Substitutions in a nanobody modelled against the toxin RelE

This site on the bacterial toxin RelE poses a problem of mixed chemistry. It spans the start of the chain, a beta strand and neighbouring helical surface, with hydrophobic side chains lying close to acidic ones. A binder has to cover the greasy parts without stripping water from charged or polar groups and leaving them unpaired.

The target sequence was: MYELILSPDAEKALSKLQRSDRKLFKQIASAIDQLAGDPFLGKPLVENLKGFHSYRVRDYRILYEIENKFLRVLILQIQHRKEVYR

The starting nanobody (VHH) was: QVQLQESGGGLVQAGGSLRLSCAASGNTGILLLMGWYRQAPGKEREFVASIRLSGRTDYADSVKGRFTISRDNAKNTVYLQMNSLKPEDTAVYYCAVSRTLSGGRDGGFDYWGQGTQVTVSS

Predicted complex (target, then binder):
């Protein structure tokens, strides 16, 4: 199992979901557990985001980085896909 | 900083029940892991139970089926329901929490409570 850490941005997003959408909050919390067990479940990103991975939960994505040397996963962003492309 | 306040300890006869509570306050952030440890006189501190933000739980073999851990994320509070208590459950029970999800039962918990005494008489 990898050590898993939330960035301040990810923490803020998850706190907002806890208040606004309890079902999605639980789904993302479960996804975080899965990524700690196997961080290679998400897609590796390319080009300007090379070195990062993305994992989709409904209309949200979890953007994260794997520090394999340290067995560590850093959750960088949890964001709605619409908000990214507006 | 995070402050932890345990409550619910006390004296109970064997076969009885107790419910421990631990509320986290201060600048908590998201607490990815919450748990309970215990230390009996003359013994090392041992893992009792833990619960993740997702609700996934882990229990020491000695308490499985008798103890239930739960959490209320809105209150940043973790509970330990202890049923069918035995004299060997007598210990100081410590609450612990972490902003990281680390592996193992020895994990680096960021914050620890002061402990609450549980005494189970025969």
């Amino acid at each position: 199992m990898y050590e898993l850490i939330l960035s301040p941005d990810a923490e803020k997003a998850l706190s907002k979901l806890q208040r606004s959408d309890r079902k999605l909050f639980k789904q993302i919390a479960s996804a975080i557990d899965q990524l700690a067990g196997d961080p290679f479940l998400g897609k590796p990103l390319v080009e300007n985001l090379k070195g990062f991975h993305s994992y989709r939960v409904r209309d949200y994505r979890i953007l994260y980085e794997i520090e394999n040397k340290f067995l560590r996963v850093l959750i960088l962003q949890i964001q709605h896909r619409k908000e990214v492309y507006r | 900083q995070v402050q932890l306040q345990e409550s619910g300890g006390g004296l109970v006869q064997a076969g009885g029940s107790l419910r421990l509570s631990c509320a986290a306050s201060g600048n908590t952030g998201i607490l990815l892991l919450m748990g309970w440890y215990r230390q009996a006189p003359g013994k090392e501190r041992e893992f009792v139970a833990s619960i993740r933000l997702s609700g996934r739980t882990d229990y020491a073999d000695s308490v499985k089926g008798r103890f239930t851990i739960s959490r209320d994320n809105a209150k940043n509070t973790v509970y330990l329901q202890m049923n069918s208590l035995k004299p060997e459950d007598t210990a100081v029970y410590y609450c612990a929490v972490s902003r990281t999800l680390s592996g193992g039962r020895d994990g680096g918990f960021d914050y620890w409570g002061q402990g609450t005494q549980v005494t189970v008489s025969s």

Residues are numbered sequentially along each chain, not by an antibody scheme. All structures and binding effects here came from computation, and none was measured. Each candidate carried one substitution and was compared with the best design so far.

In the starting model, the binder's CDR1 residues I30 and L32 rested on target L6, with I30 also reaching E11 and L14. In CDR2, R52 and S54 both engaged target D33, while L53 covered F25 and A29. The binder's L101 in CDR3 and N73 in the framework made hydrogen bonds to target L4 and Q18, respectively.

The first candidate, R52->N in CDR2, came out far behind in the prediction. The arginine had lain against target M1 and formed a salt bridge with D33, whereas the asparagine variant could not be placed reliably on the target. Asparagine is shorter and neutral, so the loss of the charge pair was a likely cause.

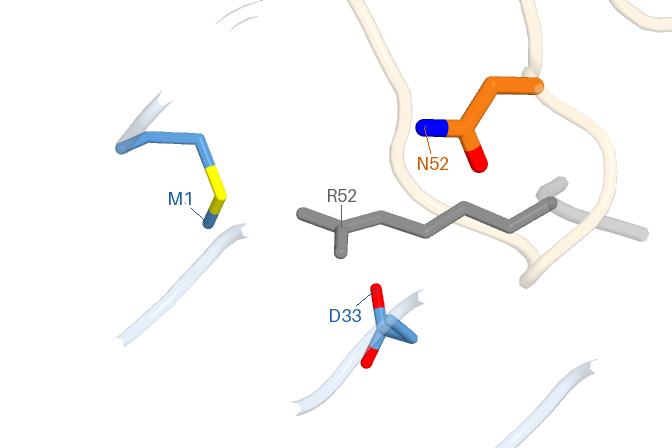
R52->N near target M1 and D33, with the old side chain in gray, the new one in orange and the target's residues in blue. Throughout, dashed lines are the polar contacts of just the one model drawn; the description keeps to bonds found in a majority of the models.

R52->H was predicted to impair binding severely, and it gave no trustworthy model of the complex. Histidine is mostly uncharged at neutral pH and lacks arginine's reach, which probably made it a poor partner for target D33.

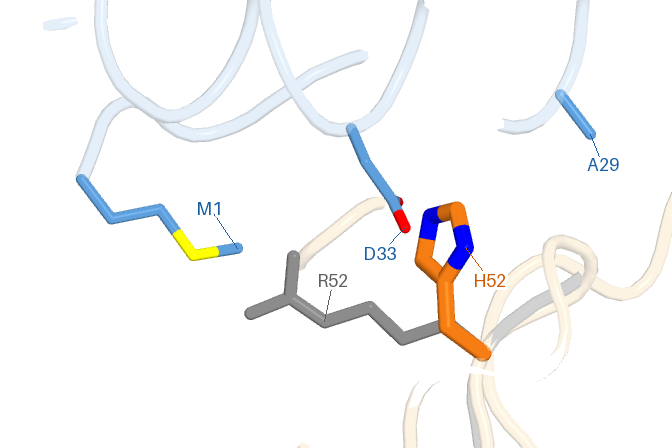
R52->H, laid onto the earlier design's pose, with target M1, A29 and D33.

With R52->G, the prediction again fell far behind. Glycine left no side chain to meet target M1 or D33, and the binding arrangement became uncertain. Since glycine has no bulk to clash with anything, this suggested that the missing arginine was itself the problem.

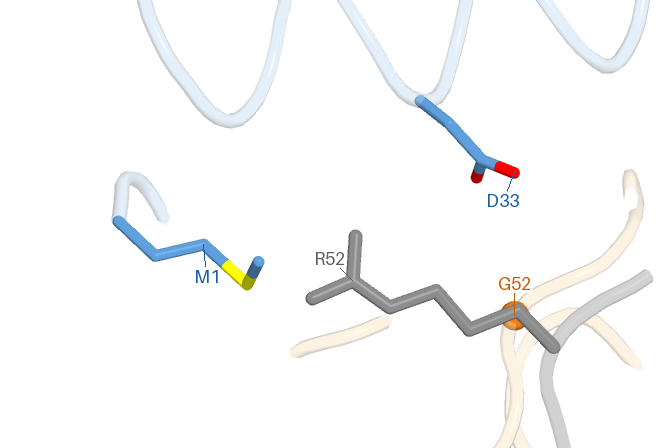
R52->G beside target M1 and D33.

Next door in CDR2, L53->N was predicted to weaken binding greatly. Leucine had covered the target's helical residues F25 and A29, and no dependable complex emerged without it. Asparagine is similar in size, but its amide needs hydrogen bonds that these nonpolar side chains cannot supply.

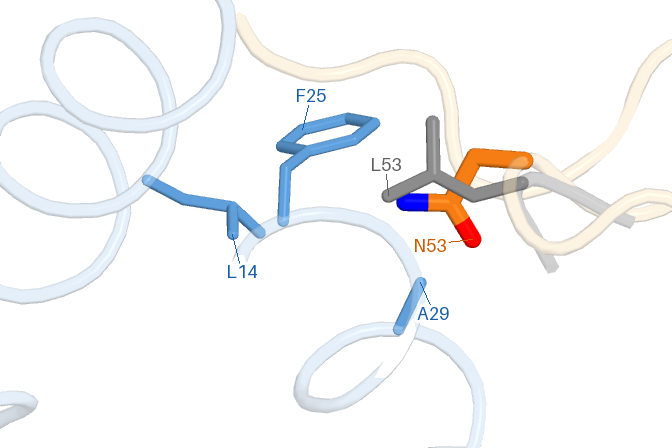
R52's neighbour substituted as L53->N, overlaid on the earlier pose with target L14, F25 and A29.

The CDR3 substitution T100->A came out ahead in the prediction and was carried forward. Threonine and alanine both only grazed target E3, L4 and I5, so the contacts did not explain the gain. A smaller residue may have let the loop settle more easily beside the strand.

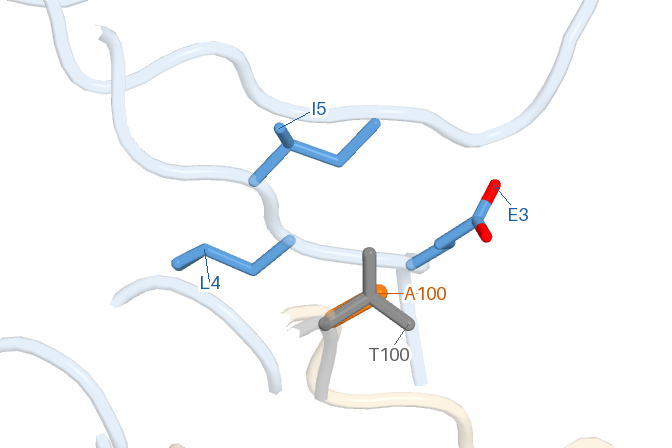
T100->A alongside target E3, L4 and I5.

On that new background, R52->T was predicted to impair binding heavily. The arginine's contacts with target M1 and D33 gave way to an unresolved binding mode. A hydroxyl on a short, branched side chain apparently could not stand in for a long, positively charged one.

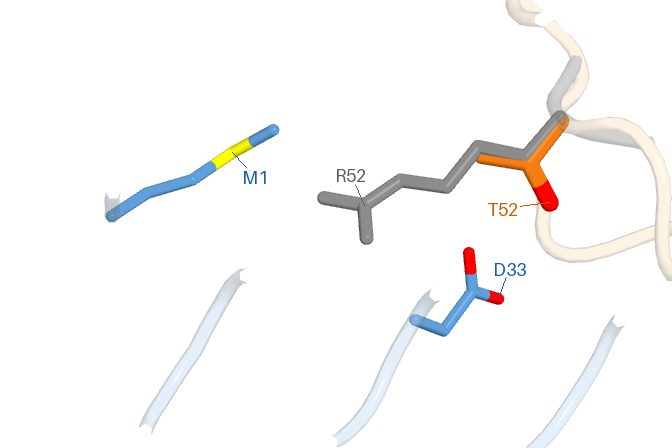
R52->T superimposed on the earlier design's pose, with target M1 and D33.

In CDR1, I30->Y landed far behind in the prediction. In the best design so far, isoleucine nestled among target L6, E11, L14 and S15, but the tyrosine variant had no reliable placement. A large, flat ring may have been hard to fit where a compact aliphatic group had sat.

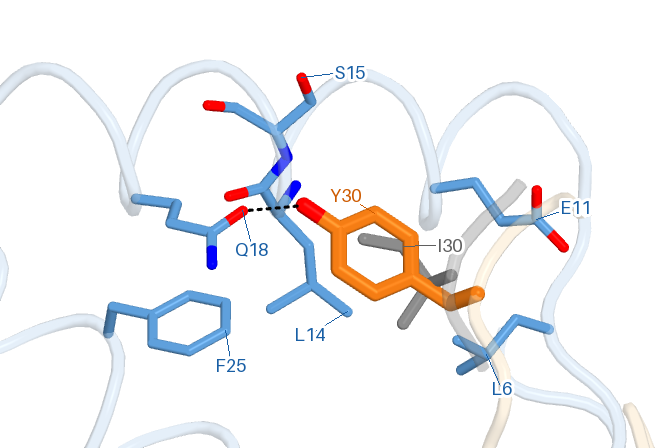
I30->Y among target L6, E11, L14, S15, Q18 and F25.

S54->T in CDR2 brought a large drop in predicted binding. Serine had sat against target A29 and hydrogen-bonded to D33, and with threonine the model lost any clear docking position. Threonine keeps the hydroxyl, so its extra methyl group plausibly crowded the helix or turned the hydroxyl away from the aspartate.

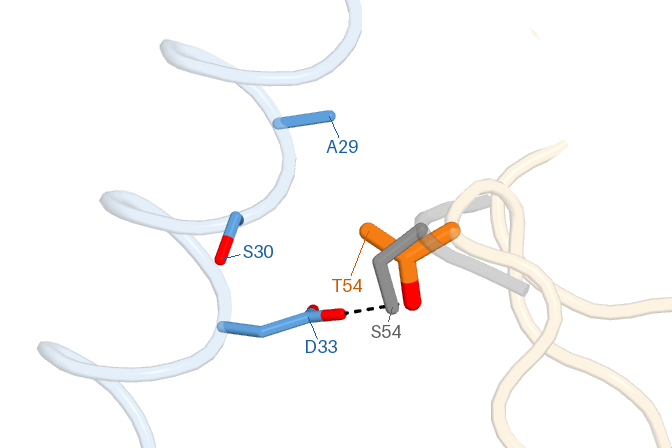
S54->T next to target A29, S30 and D33.

G103->D in CDR3 was predicted to improve binding, and it joined A100 in the best design so far. Like the glycine, the aspartate had only a glancing contact with target M1. No new interaction accounted for the result, though replacing a flexible glycine can help a loop hold its shape.

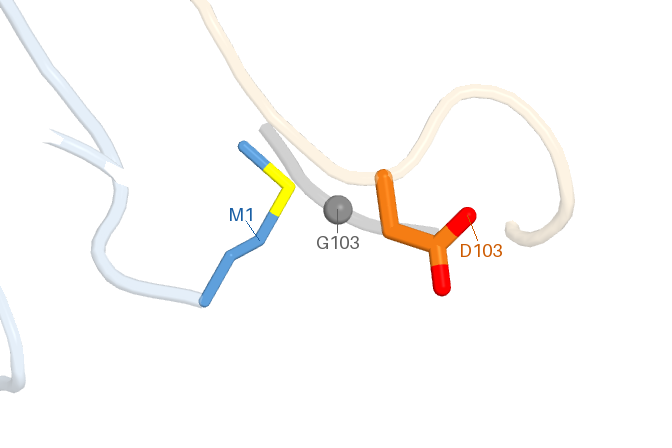
G103->D near target M1.

At the adjacent CDR3 position, S102->R came out ahead in the prediction and was also kept. Serine had merely brushed target M1, whereas arginine lay along E3 on the strand and formed a salt bridge with it. Its length and positive charge suited that glutamate, and the new pairing was the likely source of the gain.

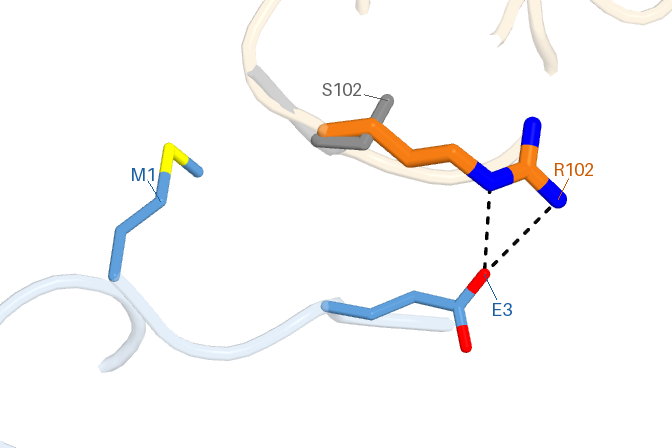
S102->R with target M1 and E3.

With A100, R102 and D103 in place, R52->L finished far behind in the prediction. The arginine's contact in this background was its salt bridge to target D33, a residue that leucine only skimmed. The binder's S54 also lost its packing against target A29, hinting that R52 helped seat the rest of CDR2. Like every other replacement tried here, leucine offered no dependable positive charge.

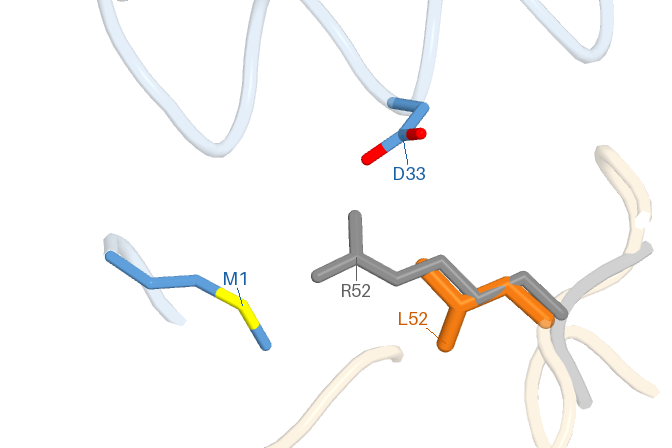
R52->L shown with target M1 and D33.

L101->I in CDR3 was predicted to impair binding. Leucine had rested on target M1 and made a backbone-to-backbone hydrogen bond with L4. Isoleucine kept these and added packing against target L4, I32 and A36, while the binder's R52 gained packing against D33. The wider contact did not explain the setback, although branching next to the backbone might have introduced strain. Touching more of the target was no guarantee of a better prediction.

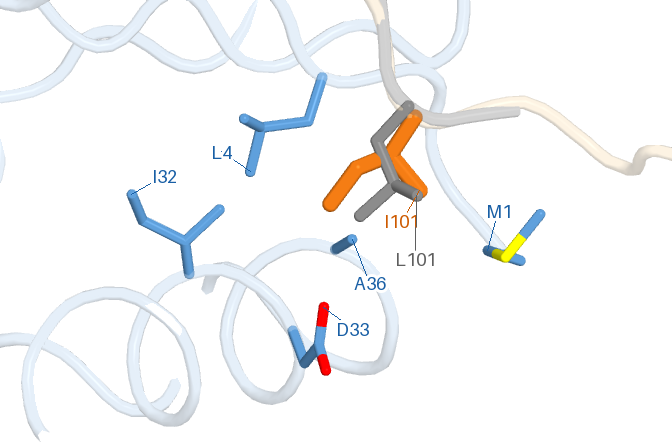
L101->I among target M1, L4, I32, D33 and A36.

For L101->P, the predicted loss was large, and the complex could not be modelled with confidence. Proline lacks a backbone NH and restricts the chain's geometry. Either feature could have disrupted leucine's main-chain bond to target L4, and the small ring would also offer less reach toward M1.

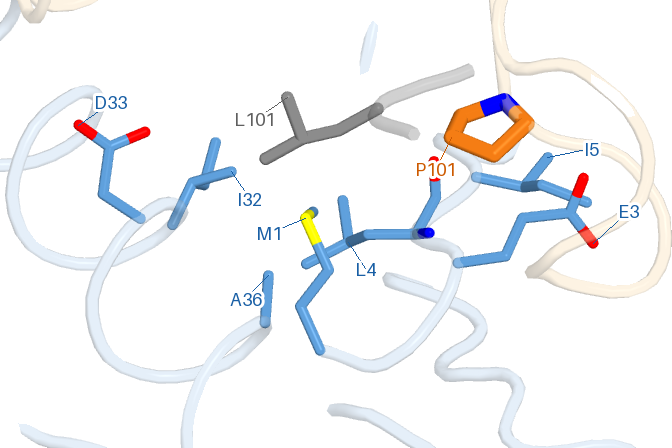
L101->P placed on the earlier design's pose, with target M1, E3, L4, I5, I32, D33 and A36.

The binder's CDR1 substitution L32->N came out well behind in the prediction, by a large margin. Leucine had packed against target L6, but asparagine made only faint contact with that residue and with the target's I32. A polar amide was presumably a poor cover for these hydrocarbon side chains.

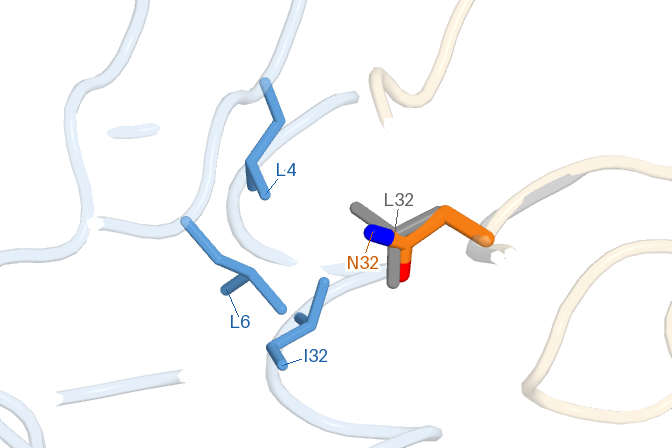
The binder's L32->N near target L4, L6 and I32.

L53->E in CDR2 was predicted to impair binding sharply. Leucine's contacts with target F25 and A29 were replaced by no credible arrangement of the two proteins. Burying a carboxylate against nonpolar groups is costly, and together with the asparagine result this pointed to a need for a hydrophobic side chain.

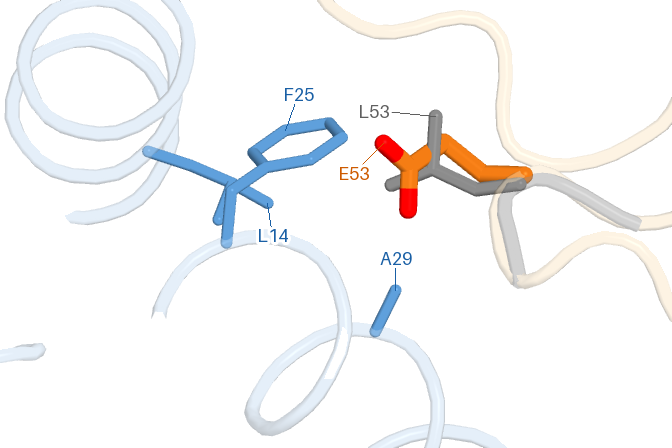
L53->E overlaid on the earlier design's pose, with target L14, F25 and A29.

I30->F in CDR1 fell behind in the prediction. In this background isoleucine contacted target L6, E11 and S15. Phenylalanine kept E11 and S15 and reached L14, Q18 and F25, but gave up L6, and the binder's N73 lost its backbone hydrogen bond to target Q18. The ring seemed to buy new contacts at the expense of existing ones. Tyrosine had fared worse, perhaps because of its hydroxyl, though it was tried on an earlier background.

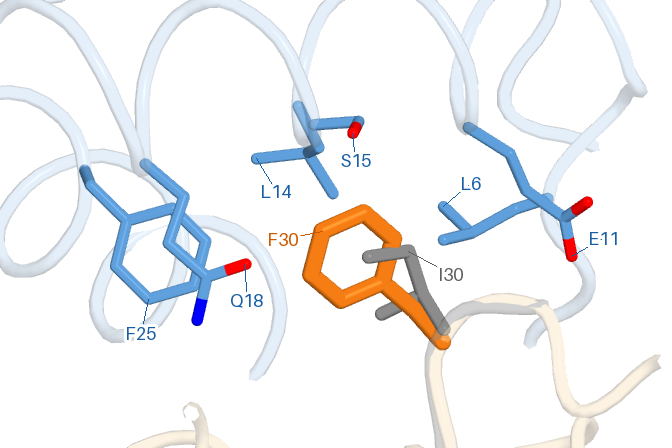
I30->F among target L6, E11, L14, S15, Q18 and F25.

The overall best design combined T100->A, S102->R and G103->D, all in CDR3. It came out far ahead of the start in the prediction, with a confidently modelled interface.

Its sequence was: QVQLQESGGGLVQAGGSLRLSCAASGNTGILLLMGWYRQAPGKEREFVASIRLSGRTDYADSVKGRFTISRDNAKNTVYLQMNSLKPEDTAVYYCAVSRALRDGRDGGFDYWGQGTQVTVSS

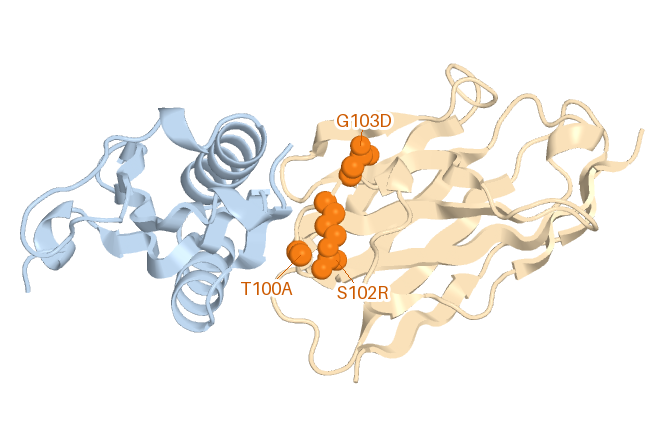
The whole final complex, with the target in pale blue, the binder in pale orange and the side chains that differ from the start as orange spheres.

For this target, the predictions favored a binder that met the acidic residues with long, positive side chains: R52 for target D33 and R102 for target E3. Small, hydroxyl-bearing S54 gave D33 further support. The nonpolar surface was best served by aliphatic residues, with binder I30 and L32 on target L6 and binder L53 on target F25 and A29. Leucine was preferred at binder position 101, lying against target M1 with its backbone bonded to L4, and framework N73 kept its hydrogen bond to target Q18. At the edge of the interface, binder A100 and D103 were favored for reasons the contacts left open.

On the binder, the predictions argued against giving up the arginine at 52, putting polar residues at 32 or 53, fitting aromatic rings at 30, adding a branch next to the backbone at 54 or 101, and placing proline at 101.